# Side-chain swaps in a minibinder against a DUF2190 family protein

This site on a DUF2190 family protein asks a binder to handle two kinds of chemistry at once. Its strands and their margins expose valine, isoleucine and threonine side chains, while the adjoining loops present acidic groups and polar backbone. Covering nonpolar surface is generally favorable, but taking water away from polar groups carries a cost unless they find new partners.

Target sequence: MPERRITVAKNYVEDGKTIEIVATTSLKSGDLVQVGDMFAVAVTDIAAGSAGTGIAEGVFSIPKLTTEDIAVGKKVYLKDNVVQTDATGSLPYVGVVWAPAANGDETVPVKING

Starting binder, a helical design of 87 residues: SNNSYALRKIRRFRRKAIEAAEKGDVNAALDYLVKMAAALLNNGFDTIEMQFEIASVKEGELSDEEKLKKFESYKKLLDKMLKELEQ

The two are predicted to dock like this:
């Protein structure tokens, strides 16, 4: 099998595609979890007080403000457990929209941390 | 030296997965395999689908004996990736 990894700079640590998350309340596989100023998606169910694995990249279907039409490439922010384009109030940045969503749609594909 | 960090992390989760399986804690063993696969994803191996497959096995209705068979199958695939990284 050919080598899958090339030599990198001395300060390189890892690709940064996953991050450890610590559940303050129980989490289910697929949950969007805020980790400081970024987001991750829980891989497994994680009991409250336990650590688990979060995916820190990729496109996930995220609940959206149902009344919004959202074009591809728009930035979205978390408010009241759904994403919206209005960042007023220094809302946490979740990522960019990967496919359009219409008024009435409950979810939108988002490239997290994008 | 940059591979030493990755290898220590991957090997630690592999060891913990094996220890959990030996104690009969198959769900903990599967959780540690997910952590091993996640560390491999961070080091150039596309394990995203496998991580969610292992999670589904852990959360599903299989008996402990059936889960252990799945554990061994996934561990073999992850061990192959680890061997590639060690080269």
């Amino acid at each position: 099998m050919p080598e899958r990894r090339i030599t990198v700079a001395k300060n390189y640590v890892e690709d940064g595609k996953t991050i450890e998350i610590v559940a303050t309340t129980s989490l289910k596989s697929g949950d969007l979890v805020q980790v400081g100023d970024m987001f991750a998606v829980a891989v497994t169910d994680i009991a409250a007080g336990s650590a688990g694995t979060g995916i820190a990249e990729g496109v996930f279907s995220i609940p959206k403000l149902t009344t919004e039409d959202i074009a591809v490439g728009k930035k979205v922010y978390l408010k009241d457990n759904v994403v919206q384009t209005d960042a007023t109030g220094s809302l946490p940045y979740v990522g960019v929209v990967w496919a359009p969503a219409a008024n009435g749609d409950e979810t939108v594909p988002v490239k997290i941390n994008g | 030296s940059n591979n030493s960090y990755a290898l220590r992390k991957i090997r630690r989760f592999r060891r913990k997965a094996i220890e959990a399986a030996e104690k009969g804690d198959v769900n903990a063993a599967l959780d540690y395999l997910v952590k091993m696969a996640a560390a491999l994803l961070n080091n150039g191996f596309d394990t995203i689908e496998m991580q969610f497959e292992i999670a589904s096995v852990k959360e599903g209705e299989l008996s402990d004996e059936e889960k252990l068979k799945k554990f061994e199958s996934y561990k073999k695939l992850l061990d192959k990736m680890l061997k590639e990284l060690e080269q």

Every structure and binding verdict here comes from computation rather than experiment. A script chooses the swaps, and each mutant is built from and compared with the incumbent, the best design so far.

At the start, helix 1 of the binder rests Tyr5 on target Val13 and forms a salt bridge from Lys9 to target Glu14. Helix 2 brings Val34, Ala38, Leu41 and Asn42 against the target's strands and its loop from Glu14 to Lys17. Helix 3 lays Phe52 and Ala55 around target Val43, with binder Lys58 and Glu59 beside target Asp45.

## The strand surface and its polar edge

The first mutant combines Phe52→Tyr and Glu59→Ile in helix 3. Should these swaps be adopted, the target is predicted to be held far more weakly. In the incumbent, Phe52 lies against target Val43 and Ile55, while binder Glu59 touches the similarly charged target Asp45. The mutant cannot be placed reliably. A tyrosine hydroxyl may be unwelcome on the nonpolar patch, or isoleucine may suit the polar rim poorly, but the effects cannot be separated.

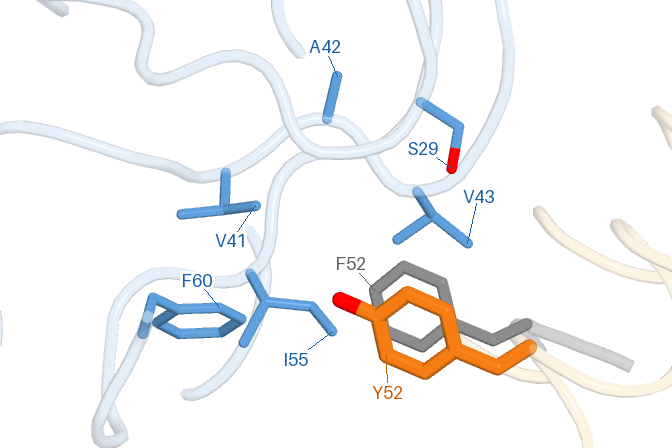
Phe52→Tyr near target Val43 and Ile55, with the old side chain gray, the new one orange and target residues blue. In every panel, a dashed line is a polar contact in that particular model; the text goes by what most predictions agree on, which may be fewer bonds.

Val34→Leu and Asn42→Gly both alter helix 2, and their modelled outcome for engagement of the target is a large loss. Binder Val34 covers target Val43, Thr44 and Thr53. Binder Asn42 hydrogen-bonds to target Glu14 and Thr18 and to the backbone from Gly16 to Thr18, while its own backbone pairs with that of target Asp15. No dependable bound arrangement emerges for the mutant. Glycine cannot supply side-chain bonds and tends to loosen helices, which could explain the loss, although leucine may contribute.

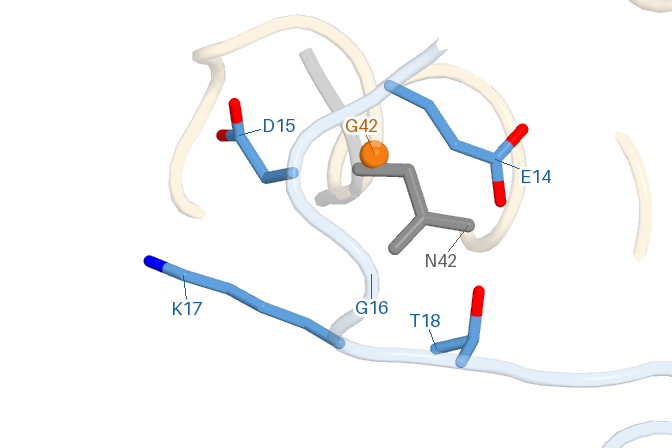
Asn42→Gly beside the target segment from Glu14 to Thr18.

Given Leu41→Phe alone in helix 2, the model expects improved binding. Like the leucine, the phenylalanine rests on target Lys17 and Thr18, and binder Ile48 in helix 3 now reaches target Ile55. The broad ring plausibly covers the nonpolar parts of lysine and threonine more fully, and may settle the neighboring helix against the strands. This mutant replaces the starting design as the incumbent.

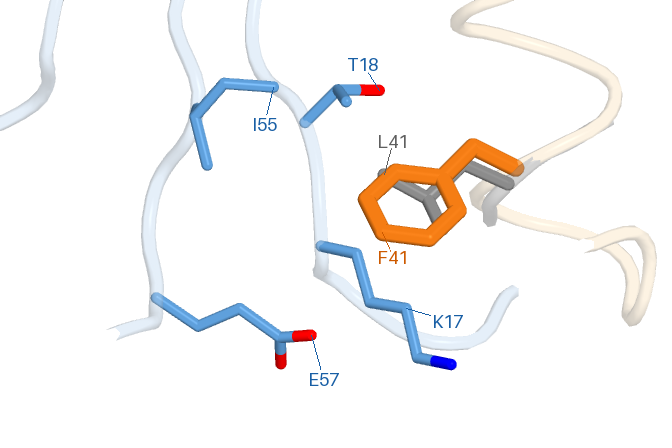
Leu41→Phe with target Lys17, Thr18, Ile55 and Glu57.

## Helix 2 and the loop leading to target Thr18

Asn42→Asp in helix 2, paired with Ala55→Gly in helix 3, leaves the predicted stability of the complex about unchanged. Aspartate keeps the hydrogen bonds to the target backbone and Thr18, but trades the bond to target Glu14 for a close approach of like charges. Where alanine touched target Val43 and Thr44, glycine only grazes Thr44. Binder Ala38 also loses its backbone bond to target Thr18 and its contact with Thr53, and binder Glu59 loses a bond to the backbone of target Asp45. The swaps may each be mild or may offset one another. The incumbent stays.

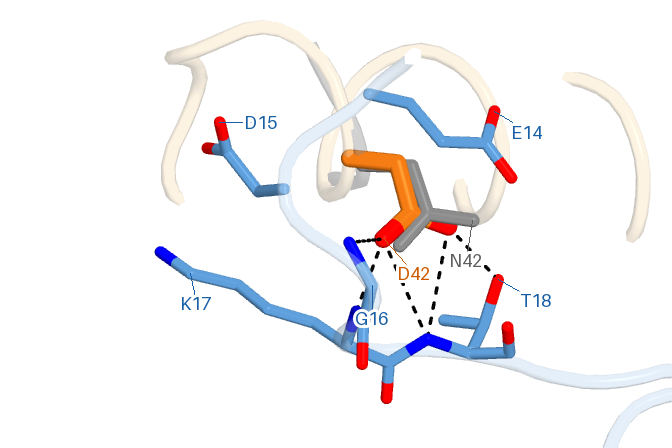
Asn42→Asp among target Glu14, Asp15, Gly16, Lys17 and Thr18.

Val34→Ile together with Asn42→Asp, both in helix 2, is a predicted gain for binding. In the incumbent, Val34 touches target Val43 and Thr44, and the isoleucine extends that contact to Thr53. Binder Asp42 again preserves the bonds to the target backbone. Binder Lys58 and Glu59 gain hydrogen bonds to target Thr44, while binder Ala38 loses its bond to target Thr18. Isoleucine adds a carbon while keeping valine's branching near the backbone, so it may fill this surface better, but neither swap is tested alone. Both join Phe41 in the new incumbent.

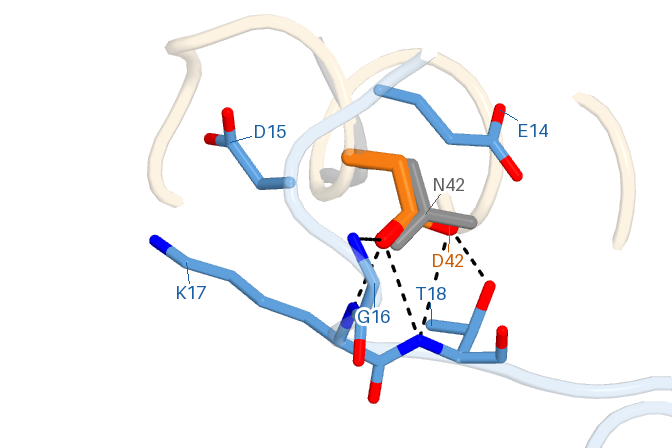
Asn42→Asp against the target loop from Glu14 to Lys17 and the adjoining Thr18.

Under Phe41→Trp and Asp42→Tyr, neighbors in helix 2, predicted affinity for the target goes down sharply. The incumbent uses these positions to cover target Lys17 and Thr18 and to hydrogen-bond along the loop, whereas the mutant has no trustworthy placement. Both side chains grow, so crowding is plausible, and tyrosine is unlikely to reproduce the short reach of aspartate. Neither swap is kept.

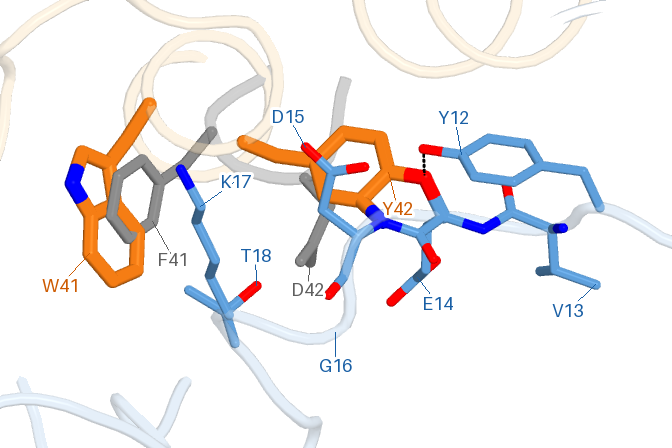
Asp42→Tyr and Phe41→Trp alongside the target stretch from Tyr12 to Thr18.

Should Asp42→Ala in helix 2 and Leu85→Ala in helix 4 be adopted, the expected hold on the target is much weaker. Binder Ala42 still touches target Glu14 and pairs backbone to backbone with Asp15, but the bonds to target Gly16, Lys17 and Thr18 vanish. Binder Leu85 only brushed target Arg5, to which the alanine now makes a backbone hydrogen bond. Binder Asn2 also picks up target Ala9 and Tyr12, suggesting a shifted orientation. Losing the carboxylate is the likelier cause, though it is not isolated, and the incumbent stands.

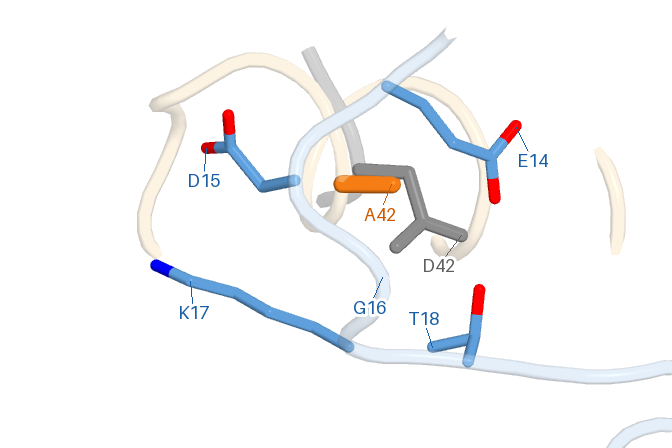
Asp42→Ala facing target Glu14 through Thr18.

## The target's N terminus and nearby loop

For Glu84→Asp in helix 4, the computed outcome is essentially no change in engagement. The glutamate leans on target Pro2, while the shorter aspartate makes no lasting contact. This peripheral touch therefore seems to contribute little, and the incumbent keeps Glu84.

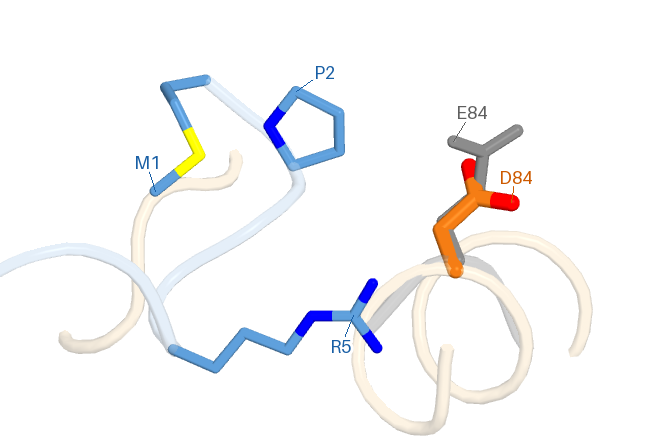
Glu84→Asp near target Met1, Pro2 and Arg5.

Given Ile34→Leu and Asp42→Ile in helix 2, the model expects greatly diminished binding. The incumbent's Ile34 spans target Val43, Thr44 and Thr53, and its Asp42 bonds to the loop backbone. The mutant's position is too uncertain for a comparison. An isoleucine side chain cannot accept hydrogen bonds, so it may leave the target's backbone amides without a partner. Leucine at binder position 34 again arrives with a swap at 42, leaving its own effect unknown. Both are discarded.

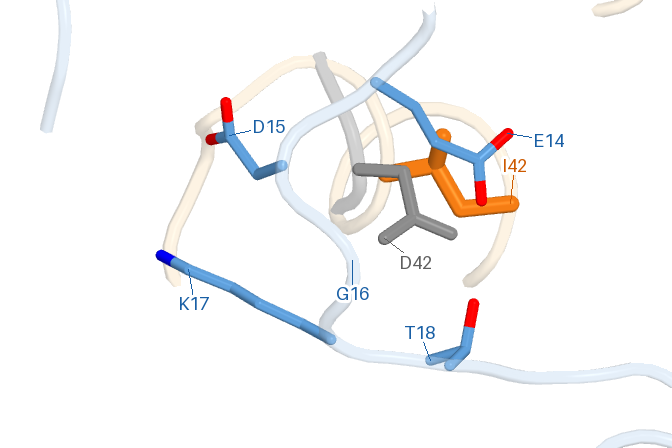
Asp42→Ile next to target Glu14, Asp15, Gly16, Lys17 and Thr18.

Gly44→Met and Phe45→Glu, in the binder loop between helices 2 and 3, are predicted to destabilize the complex severely. In the incumbent, the glycine skims target Pro2, Glu3, Arg4 and Asp15, and the phenylalanine rests on Pro2. The mutant yields no convincing complex. Glycine may permit a turn that methionine strains, and glutamate replaces a nonpolar ring with a charge near an already acidic loop. Either could be responsible, and neither is carried forward.

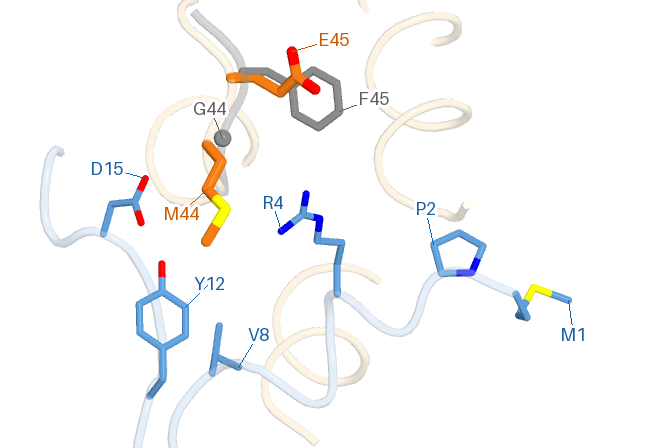
Gly44→Met and Phe45→Glu with target Pro2, Arg4, Tyr12 and Asp15.

## Helix 3 and the rim of the site

Lys58→Gly in helix 3 with Leu77→Glu in helix 4 is a modelled loss for binding. The lysine hydrogen-bonds to target Thr44 and the backbone of Asp45, and glycine keeps neither contact. Target Thr44 also loses its packing with binder Ile34 and its bond to binder Glu59. A looser hold on this rim would explain the result. Binder position 77 has no persistent target contact in either form, but a charge there could disturb the binder's own fold. The incumbent is retained.

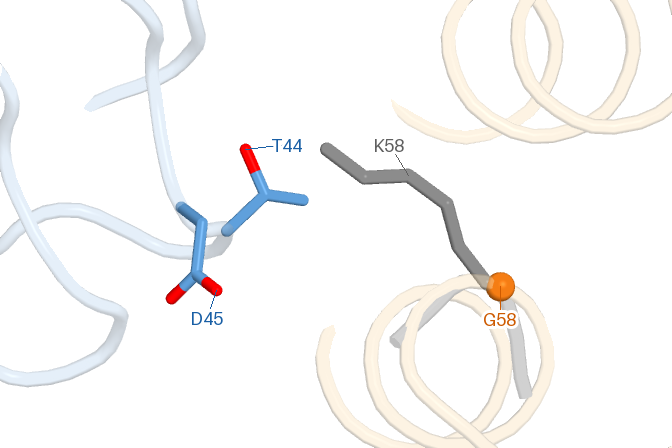
Lys58→Gly opposite target Thr44 and Asp45.

Under Glu84→Ser in helix 4, predicted affinity holds roughly steady. Contact with target Pro2 gives way to a hydrogen bond from the serine's backbone to target Arg4. Taken with the earlier aspartate, this suggests that neither length nor charge matters much at this position. The swap is not kept.

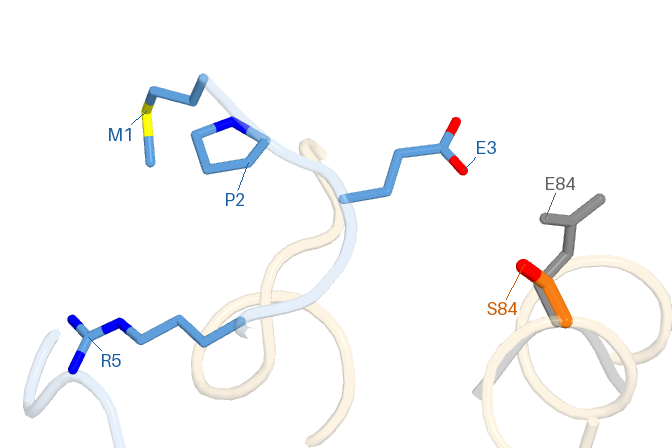
Glu84→Ser beside target Met1, Pro2, Glu3 and Arg5.

Should Ile48→Leu be adopted in helix 3, the target is expected to be held about equally tightly. Both isomers lie against target Ile55, so this contact appears to accept nonpolar bulk with either branching pattern. The incumbent retains Ile48.

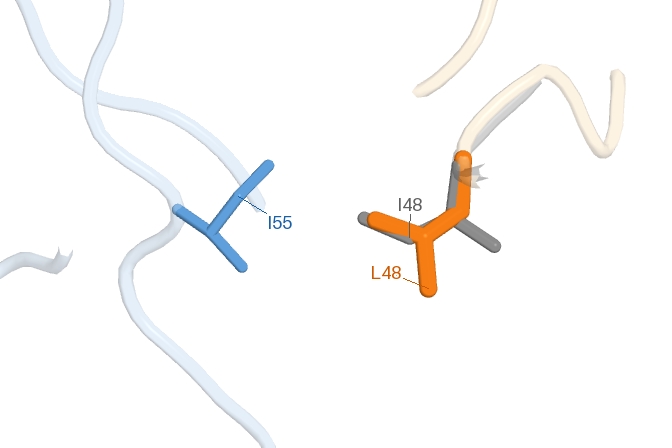
Ile48→Leu next to target Ile55.

For Phe52→Met in helix 3 and Gln87→Trp at the binder's C terminus, the predicted outcome for engagement is a large loss. The phenylalanine covers target Val43 and Ile55, whereas methionine finds no lasting partner. Neither residue at binder position 87 holds a target contact, and binder Asn2 gains a bond to the backbone of target Tyr12. A flexible chain may be a poor substitute for the flat ring on this patch, although the tryptophan cannot be ruled out. The incumbent stands.

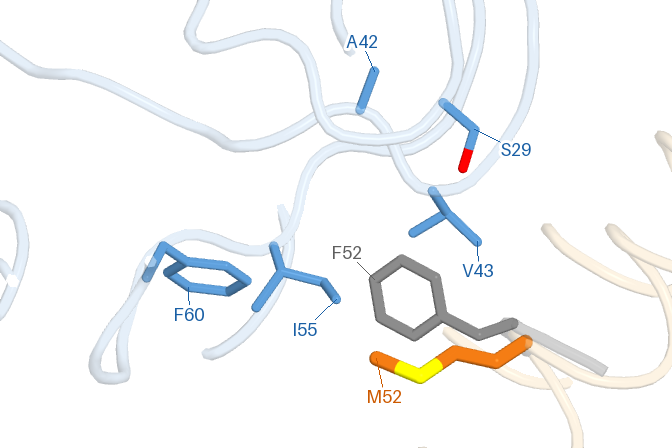
Phe52→Met near target Val43, Ile55 and Phe60.

Given Ile48→Leu and Ala55→Leu, both in helix 3, the model expects much diminished binding. Binder Leu48 still meets target Ile55. Binder Ala55 sits against target Val43 and Thr44, but its replacement reaches only Thr44. Binder Ile34 also leaves target Val43, and binder Lys58 loses its bonds to target Thr44 and Asp45. Because Ile48→Leu alone is about neutral, Ala55→Leu is the probable cause. The larger side chain may wedge the surfaces apart, which fits the earlier tolerance of glycine here alongside Asn42→Asp. The mutant is dropped.

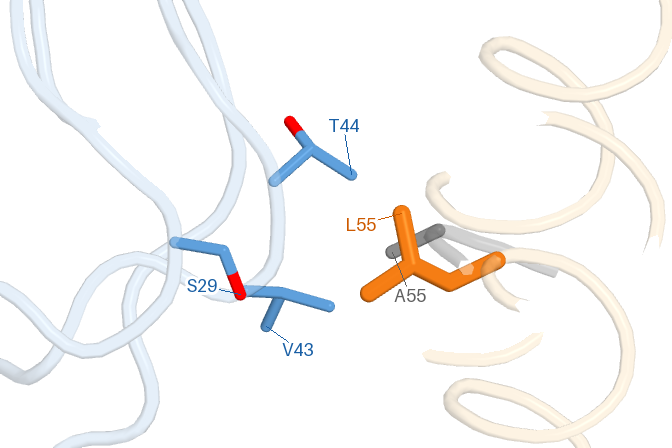
Ala55→Leu facing target Ser29, Val43 and Thr44.

Gln51→Met and Glu59→Asp, both in helix 3, are predicted to stabilize the complex. The glutamine only skims target Thr18, Val43, Thr53 and Ile55, whereas methionine settles against Ile55. The aspartate keeps the glutamate's contacts, including hydrogen bonds to target Thr44 and the backbone of Asp45, and still lies near that residue's negative charge. Fuller nonpolar cover of target Ile55 is a plausible explanation, but neither swap is isolated. Both enter the incumbent.

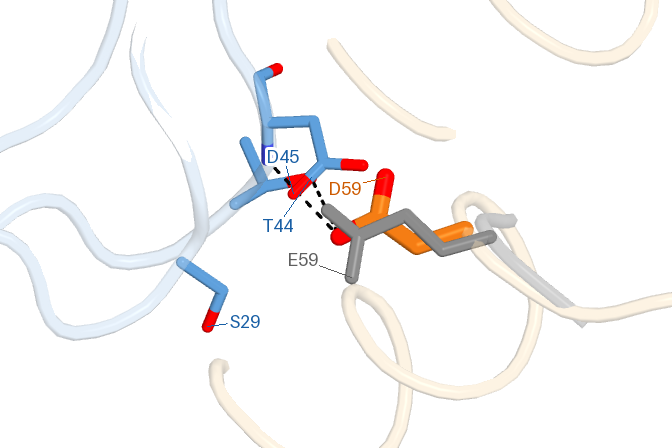
Glu59→Asp beside target Ser29, Thr44 and Asp45.

Glu84→Asp, repeated in helix 4 of this incumbent, is computed to be about binding-neutral. The glutamate now only brushes target Met1 and Pro2, and the aspartate grazes target Glu3 instead. Such faint contacts again suggest a peripheral role, and Glu84 stays.

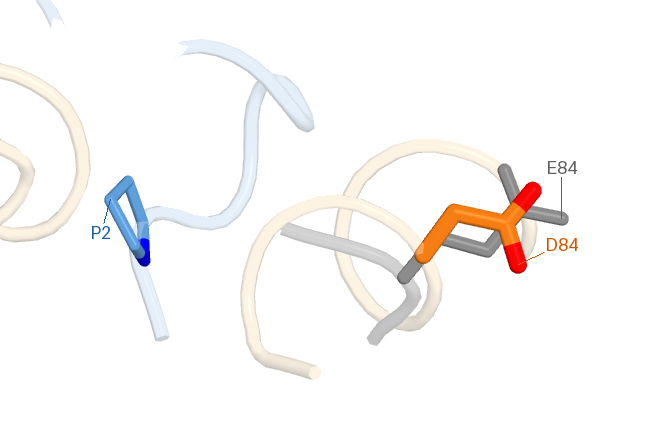
Glu84→Asp near target Pro2.

## The whole interface

The best design overall carries Val34→Ile, Leu41→Phe, Asn42→Asp, Gln51→Met and Glu59→Asp. Its predicted binding is far better than that of the start, and its interface is modelled with confidence.

Final binder: SNNSYALRKIRRFRRKAIEAAEKGDVNAALDYLIKMAAALFDNGFDTIEMMFEIASVKDGELSDEEKLKKFESYKKLLDKMLKELEQ

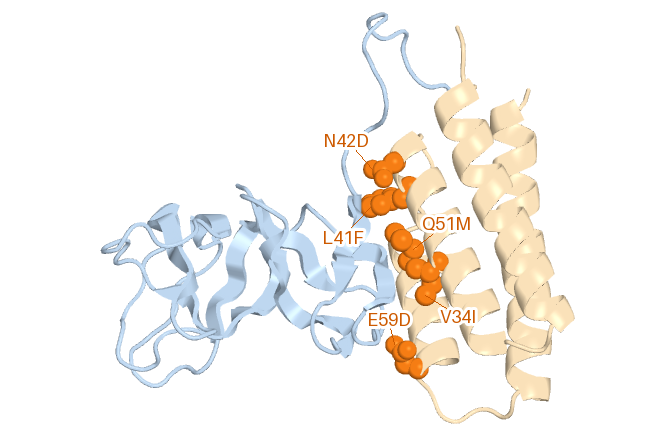
The final complex, with the target pale blue, the binder pale orange and the side chains that differ from the start as orange spheres.

The predictions favor a short hydrogen-bonding side chain, aspartate or asparagine, at binder position 42 to meet the target backbone from Gly16 to Thr18. Mutants with glycine, alanine, isoleucine or tyrosine there all fare far worse, although each carries a second swap. Beside it, phenylalanine is preferred to leucine at binder position 41, over target Lys17 and Thr18.

On the patch around target Val43, Thr53 and Ile55, the predictions favor close nonpolar cover from binder Ile34, Met51 and Phe52, with isoleucine or leucine at 48 and a small residue at 55. At the edges, the best design keeps polar partners: binder Lys58 and Asp59 for target Thr44 and Asp45, and binder Lys9 for target Glu14. Binder position 84 tolerates both replacements tried. The modelled losses argue against bulk at binder position 55 and, less certainly because the swaps come in pairs, against leucine at 34, tryptophan at 41, and replacing Gly44, Phe45, Phe52 or Lys58.